# Variants of an antibody Fv against an amidotransferase subunit

The starting design is an antibody Fv that the model cannot place reliably on its target, aspartyl/glutamyl-tRNA amidotransferase subunit B from Actinomycetes (possibly a single domain of it). All structures and outcomes here are in silico predictions, with binding judged by a model's interface score.

Target sequence: MSESATLVVEVHVPLTPDTEVAEGESRFPWIESLVEFTTELDEAGDIFVVEEGDVFNDAYVIVITGADESTLTGIANRVANLPGIPTGVFAVVTDSDAEELGQGTTIEIS

Starting design: VH: QVQLVQSGAEVKKPGASVKVSCKAFGYGSTSREIHWVRQAPGQGLEWVGWISGYNGNANYAQKFQGRVTMTRDTSISTAYMELSRLRSDDTAVYYCARYDGEDPLGFIWGQGTMVTVSS VL: DIQMTQSPSSVSASVGDRVTIACRASESISMGLNWYQQRPGKAPQLLIYAADILASGVPSRFSGSGSGTDFTLTINSLQPEDFATYYCQQFKSRPLTFGGGTKLEIK

Residues are numbered sequentially along each chain. Each design is built on the best one so far, called the incumbent, and its changes carry forward only if it takes that place.

Design 1. Heavy-chain G28A and P104V together have a negative predicted effect. They lie in CDR-H1 and CDR-H3, but the Fv has no dependable placement before or after, so contacts cannot explain the result.

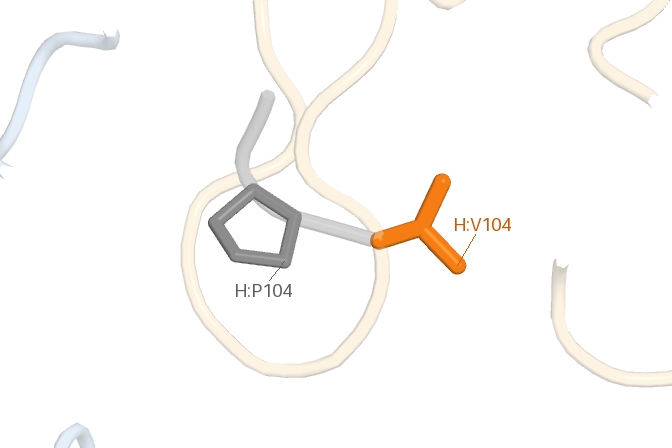
Heavy-chain P104V, with the old binder laid onto the new pose, the old side chain gray and the new orange; target residues, blue elsewhere, are too distant to draw. Only one of the repeated predictions is pictured each time, with dashes for its possible hydrogen bonds; only those that persist from model to model count as bonds in the text.

Design 2. Light-chain R94F, in CDR-L3, is expected to reduce affinity. An aromatic ring replaces a positive charge, but with the pose still uncertain, no particular contact can be blamed.

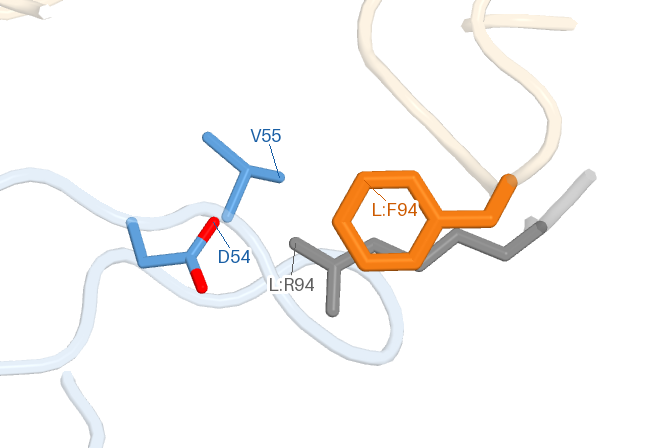
Light-chain R94F near target D54 and V55.

Design 3. Heavy-chain N59T, in CDR-H2, combined with light-chain R94Q is inferior by the score. Removing a positive charge may again be costly against this acidic target, though the paired changes and unresolved pose leave that open.

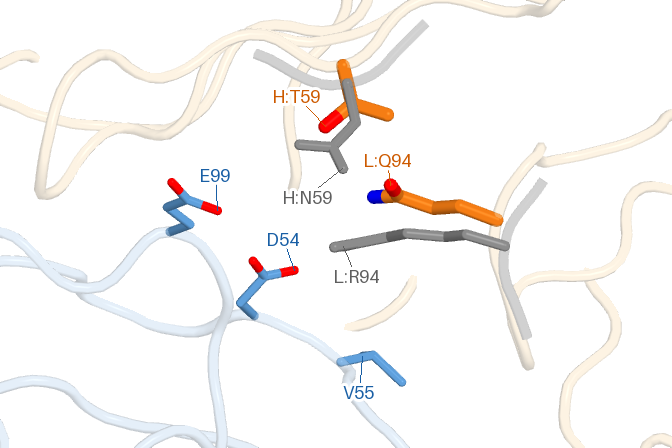
Light-chain R94Q and heavy-chain N59T with target D54, V55 and E99.

Design 4. Heavy-chain S31W, in CDR-H1, leaves the prediction about the same. The much larger side chain does not settle the Fv onto a site, and the starting design remains the incumbent.

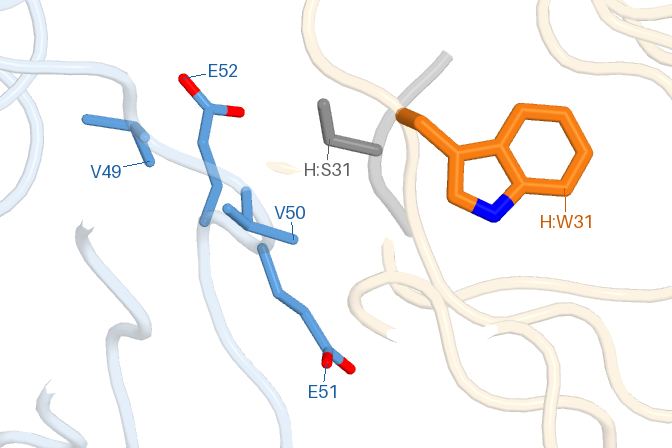
Heavy-chain S31W beside target V49, V50, E51 and E52.

Design 5. With heavy-chain S52M, in CDR-H2, the modelled interface improves greatly. A well-defined pose emerges, with the methionine lying against the target loop of E99, E100 and L101. Its long, flexible side chain probably covers nonpolar surface that serine cannot reach, including the carbon stems of the glutamates. This design becomes the incumbent.

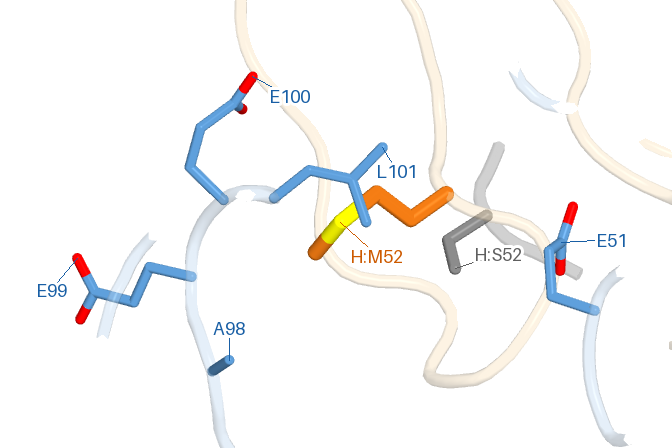
Heavy-chain S52M among target E51, A98, E99, E100 and L101.

Design 6. Heavy-chain L105V with light-chain I53V is expected to enhance affinity. In CDR-H3, the valine keeps leucine's contacts with target L15 and F28 and adds target V55. In CDR-L2, the shorter residue stays against target R27 but leaves F28. Heavy-chain R32 also gains a hydrogen bond to the backbone of target E52. A compact branched residue may fit the hydrophobic patch better, although neither change is isolated. Both pass into the new incumbent.

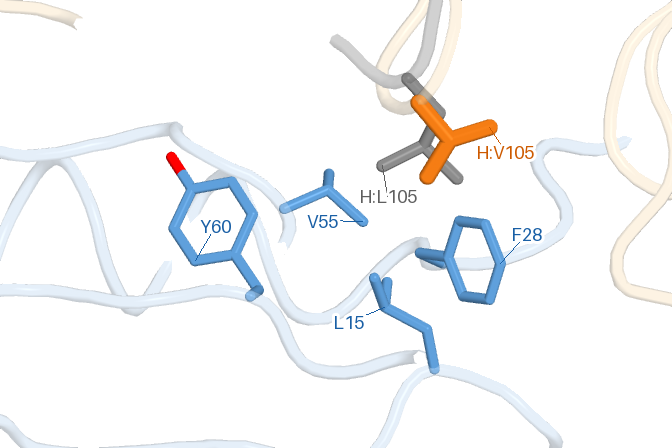
Heavy-chain L105V with target L15, F28, V55 and Y60.

Design 7. Heavy-chain N55Y and Y99R are jointly predicted to be harmful. In CDR-H2, asparagine's hydrogen bonds to the backbone of target S96 and A98 give way to a tyrosine that rests against the target loop and bonds to target E10. Heavy-chain Y54 loses its own bond to E10, suggesting competition. In CDR-H3, arginine keeps contact with target V55 but loses D54. Either change could be responsible.

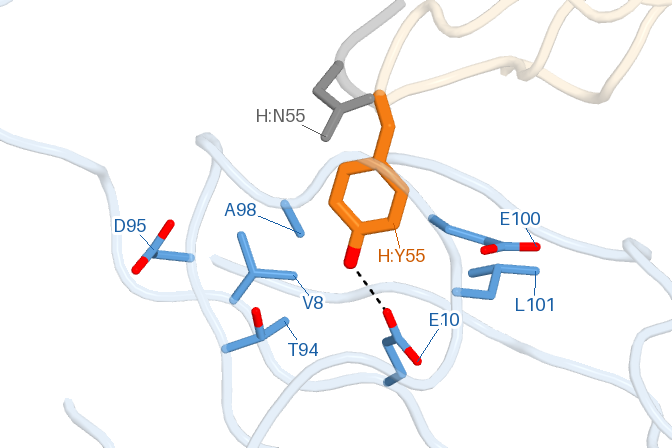
Heavy-chain N55Y near target E10, A98, E100 and L101.

Design 8. Heavy-chain Y54D has a strongly negative predicted effect. This CDR-H2 tyrosine nestles among target V8, V50, E51, V63 and L101 and hydrogen-bonds to target E10, whereas aspartate reaches only V50. The likely cost is lost hydrophobic burial, compounded by a negative charge near the target's glutamates.

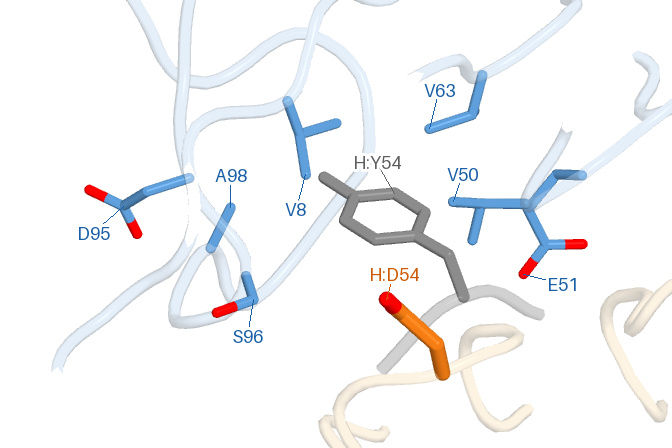
Heavy-chain Y54D with target V8, V50, E51 and V63.

Design 9. Heavy-chain Y99L is far inferior by the score. Leucine still meets target D54 and V55, so its direct contacts do not explain the drop. Heavy-chain R32 loses target G53 and light-chain R94 loses target F56, which hints that the tyrosine supports the surrounding interface.

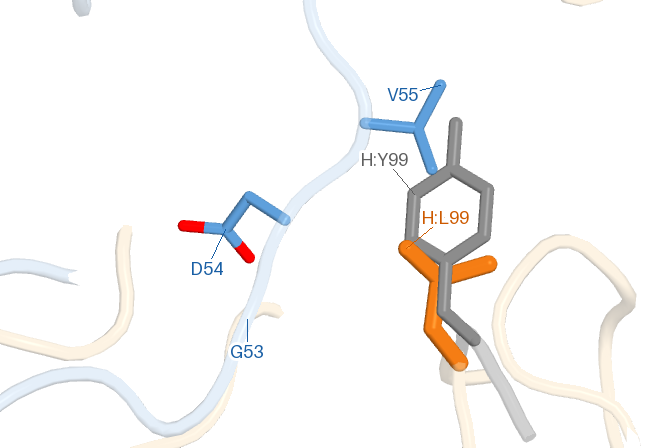
Heavy-chain Y99L against target G53, D54 and V55.

Design 10. Light-chain K92I, in CDR-L3, is expected to reduce affinity sharply. Isoleucine preserves the backbone hydrogen bond with target D58 and adds one with target N57, but cannot form lysine's salt bridge to D58. That charge pairing appears to be worth more than the added bond.

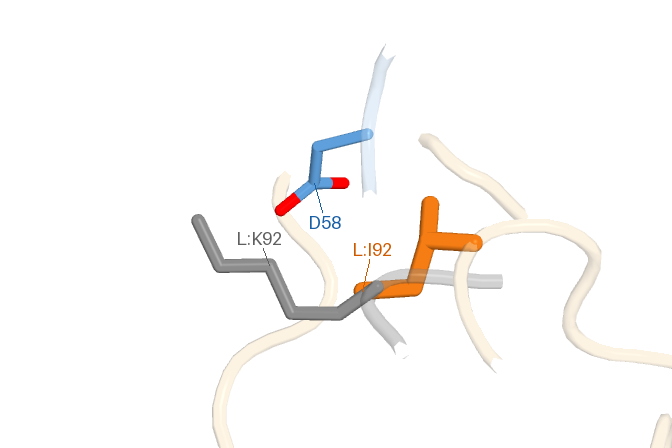
Light-chain K92I beside target D58.

Design 11. With heavy-chain G53K and light-chain R94S, the modelled interface deteriorates badly. The CDR-H2 lysine retains glycine's backbone bond to target E51, but neighbouring heavy-chain Y54 loses target E10 and L101. The serine makes no lasting contact, whereas arginine bonds to the backbone of target V55 and leans on F56. Both the added bulk and the missing arginine are plausible causes.

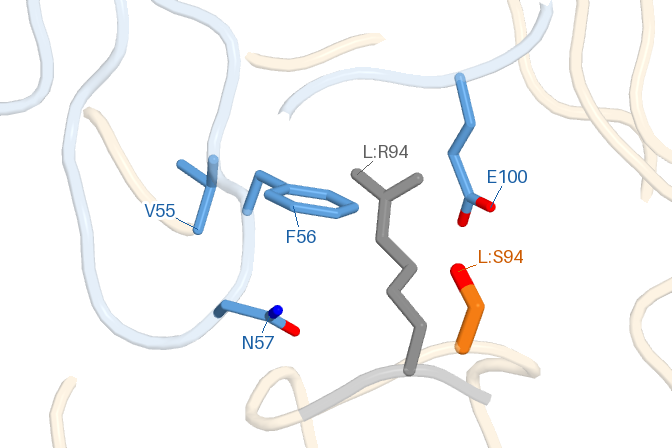
Light-chain R94S with target V55, F56, N57 and E100.

Design 12. Heavy-chain M52A is predicted to be very harmful. Without methionine against target E99, E100 and L101, the pose becomes uncertain again. Alanine behaves like the original serine, so this position seems to need reach as well as nonpolar character.

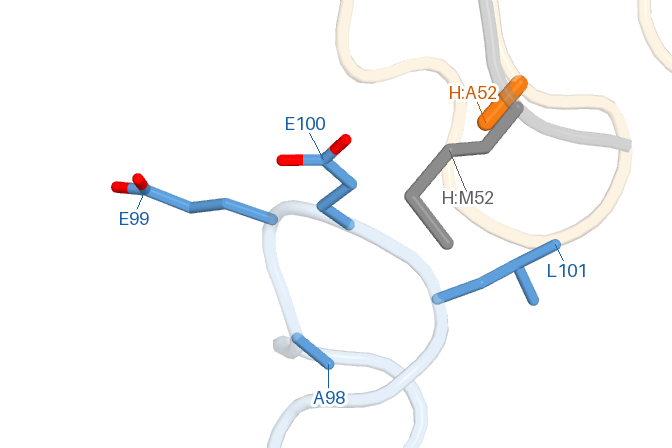
Heavy-chain M52A beside target A98, E99, E100 and L101.

Design 13. Heavy-chain Y99I paired with light-chain Y49D has a negative predicted effect. Isoleucine maintains contact with target D54 and V55, while the framework aspartate gives up tyrosine's contact with target F28. Design 9 makes the loss of heavy-chain Y99 a suspect, but the two changes cannot be separated here.

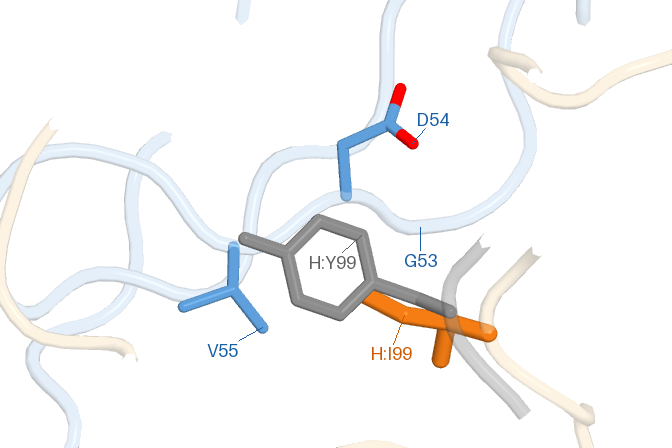
Heavy-chain Y99I against target G53, D54 and V55.

Design 14. Light-chain S30R and S93D are predicted to be harmless, with no clear gain. The CDR-L1 arginine only grazes target D58, where serine has no stable contact, and the CDR-L3 aspartate brushes target N57 as its predecessor does. Both positions seem peripheral, and the incumbent stays.

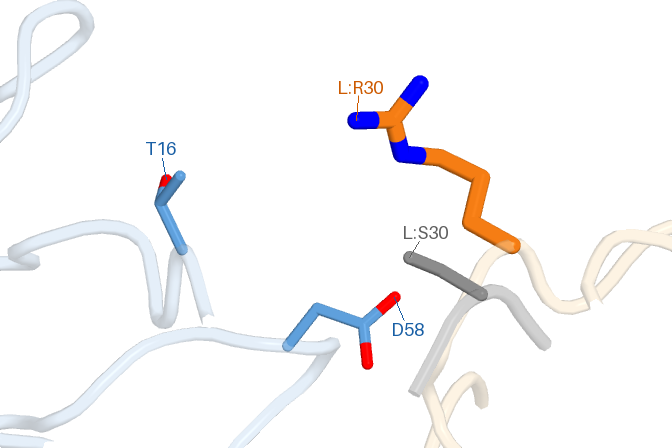
Light-chain S30R near target T16 and D58.

Design 15. Heavy-chain E33S, in CDR-H1, is about level with the incumbent by the score. Glutamate sits close to the like charges of target E51 and D54, and serine hydrogen-bonds to both. This looks favourable, but shifts elsewhere, including light-chain Y49 leaving target F28, may offset it. The change is not kept from this design.

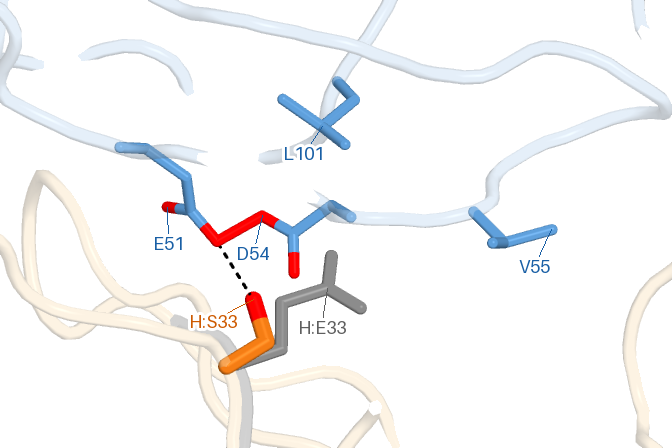
Heavy-chain E33S with target E51, D54, V55 and L101.

Design 16. Heavy-chain E33R is expected to reduce affinity greatly. Arginine replaces the charge repulsion with a salt bridge to target D54, but the pose shifts. Heavy-chain R32 loses its bond to the backbone of target E52, and heavy-chain M52 loses target E99. The side chain is probably too large for this spot despite its complementary charge.

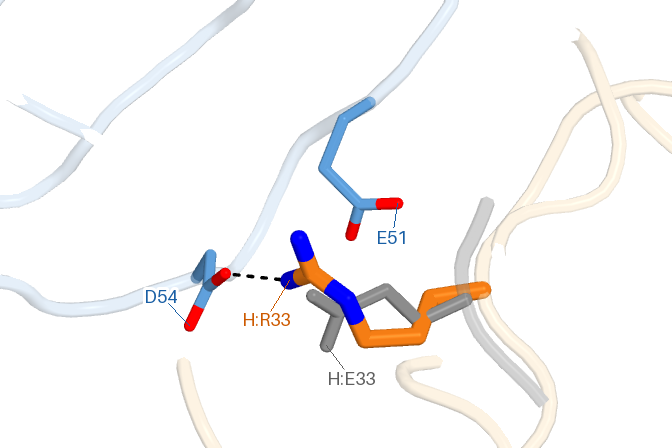
Heavy-chain E33R near target E51 and D54, with the old binder laid onto the new pose.

Design 17. Under heavy-chain V105K and light-chain M31L, the modelled interface deteriorates markedly. Lysine holds none of valine's contacts with target L15, F28 and V55. In CDR-L1, leucine exchanges a faint contact with target R27 for a firmer one with P17. A charge facing the hydrophobic patch is the likelier culprit, though it is not tested alone.

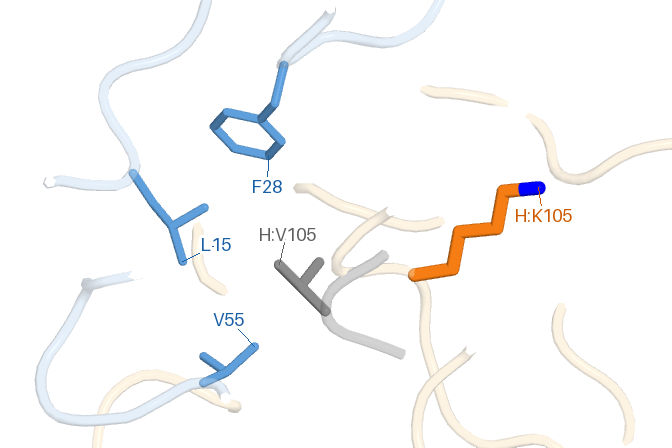
Heavy-chain V105K with target L15, F28 and V55.

Design 18. Heavy-chain E33S with heavy-chain G53A has a positive predicted effect. Serine removes the like charge and hydrogen-bonds to target E51, while alanine trades glycine's backbone bond to E51 for glancing contact with target V50 and E51. Nearby, target E52 gains a hydrogen bond from heavy-chain S31 and a salt bridge from heavy-chain R32. Since E33S alone is neutral, the gain seems to depend on the alanine, which may steady the loop by itself or with the serine. Both changes are kept.

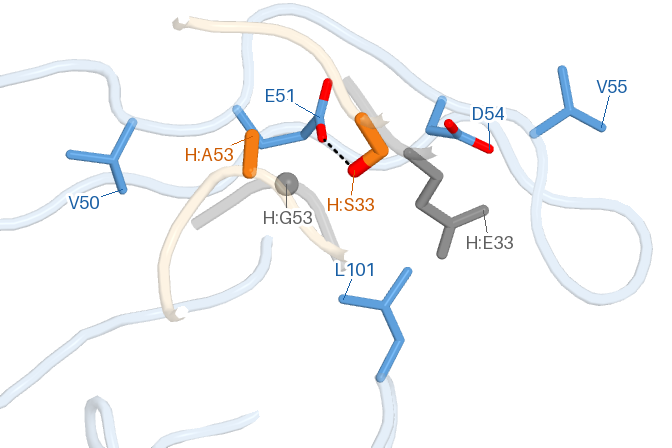
Heavy-chain E33S and G53A among target V50, E51, D54, V55 and L101.

Design 18 is the best overall, far superior to the start by the score and with a confidently modelled interface. It carries heavy-chain E33S, S52M, G53A and L105V, plus light-chain I53V.

Final design: VH: QVQLVQSGAEVKKPGASVKVSCKAFGYGSTSRSIHWVRQAPGQGLEWVGWIMAYNGNANYAQKFQGRVTMTRDTSISTAYMELSRLRSDDTAVYYCARYDGEDPVGFIWGQGTMVTVSS VL: DIQMTQSPSSVSASVGDRVTIACRASESISMGLNWYQQRPGKAPQLLIYAADVLASGVPSRFSGSGSGTDFTLTINSLQPEDFATYYCQQFKSRPLTFGGGTKLEIK

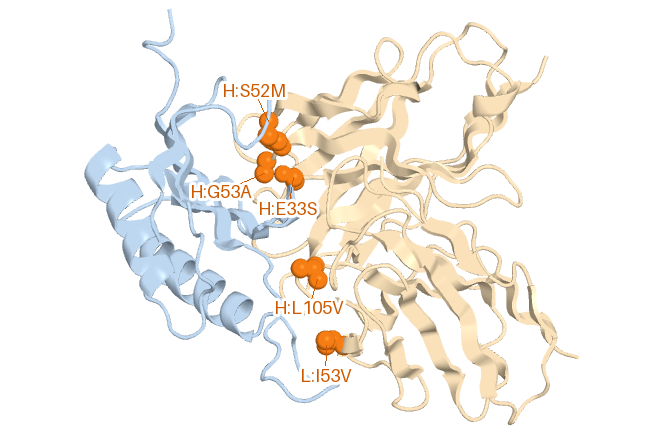
The final complex, with the target pale blue, the binder pale orange and side chains that differ from the start as orange spheres.

## What this target wants from a binder

The predictions favour hydrophobic side chains fitted between the target's many acidic residues. The clearest cases are a long nonpolar residue at heavy-chain 52, against target E99 to L101, and tyrosine at heavy-chain 54, over target V8, V50 and V63. Tyrosine is also preferred at heavy-chain 99, beside target D54 and V55. Paired changes suggest a compact hydrophobic residue at heavy-chain 105, against target F28 and V55.

Positive charge is favoured where it fits. Light-chain K92 pairs with target D58, and in the final model light-chain R94 pairs with target D54 and heavy-chain R32 with target E52. Near target E51, the predictions prefer small residues, with serine at heavy-chain 33 and alanine at heavy-chain 53 together.

The predictions argue against shortening heavy-chain M52, replacing either of those tyrosines, removing light-chain K92 or R94, and putting charges on the hydrophobic patches. They also disfavour arginine at heavy-chain 33, where a new salt bridge comes with a displaced pose.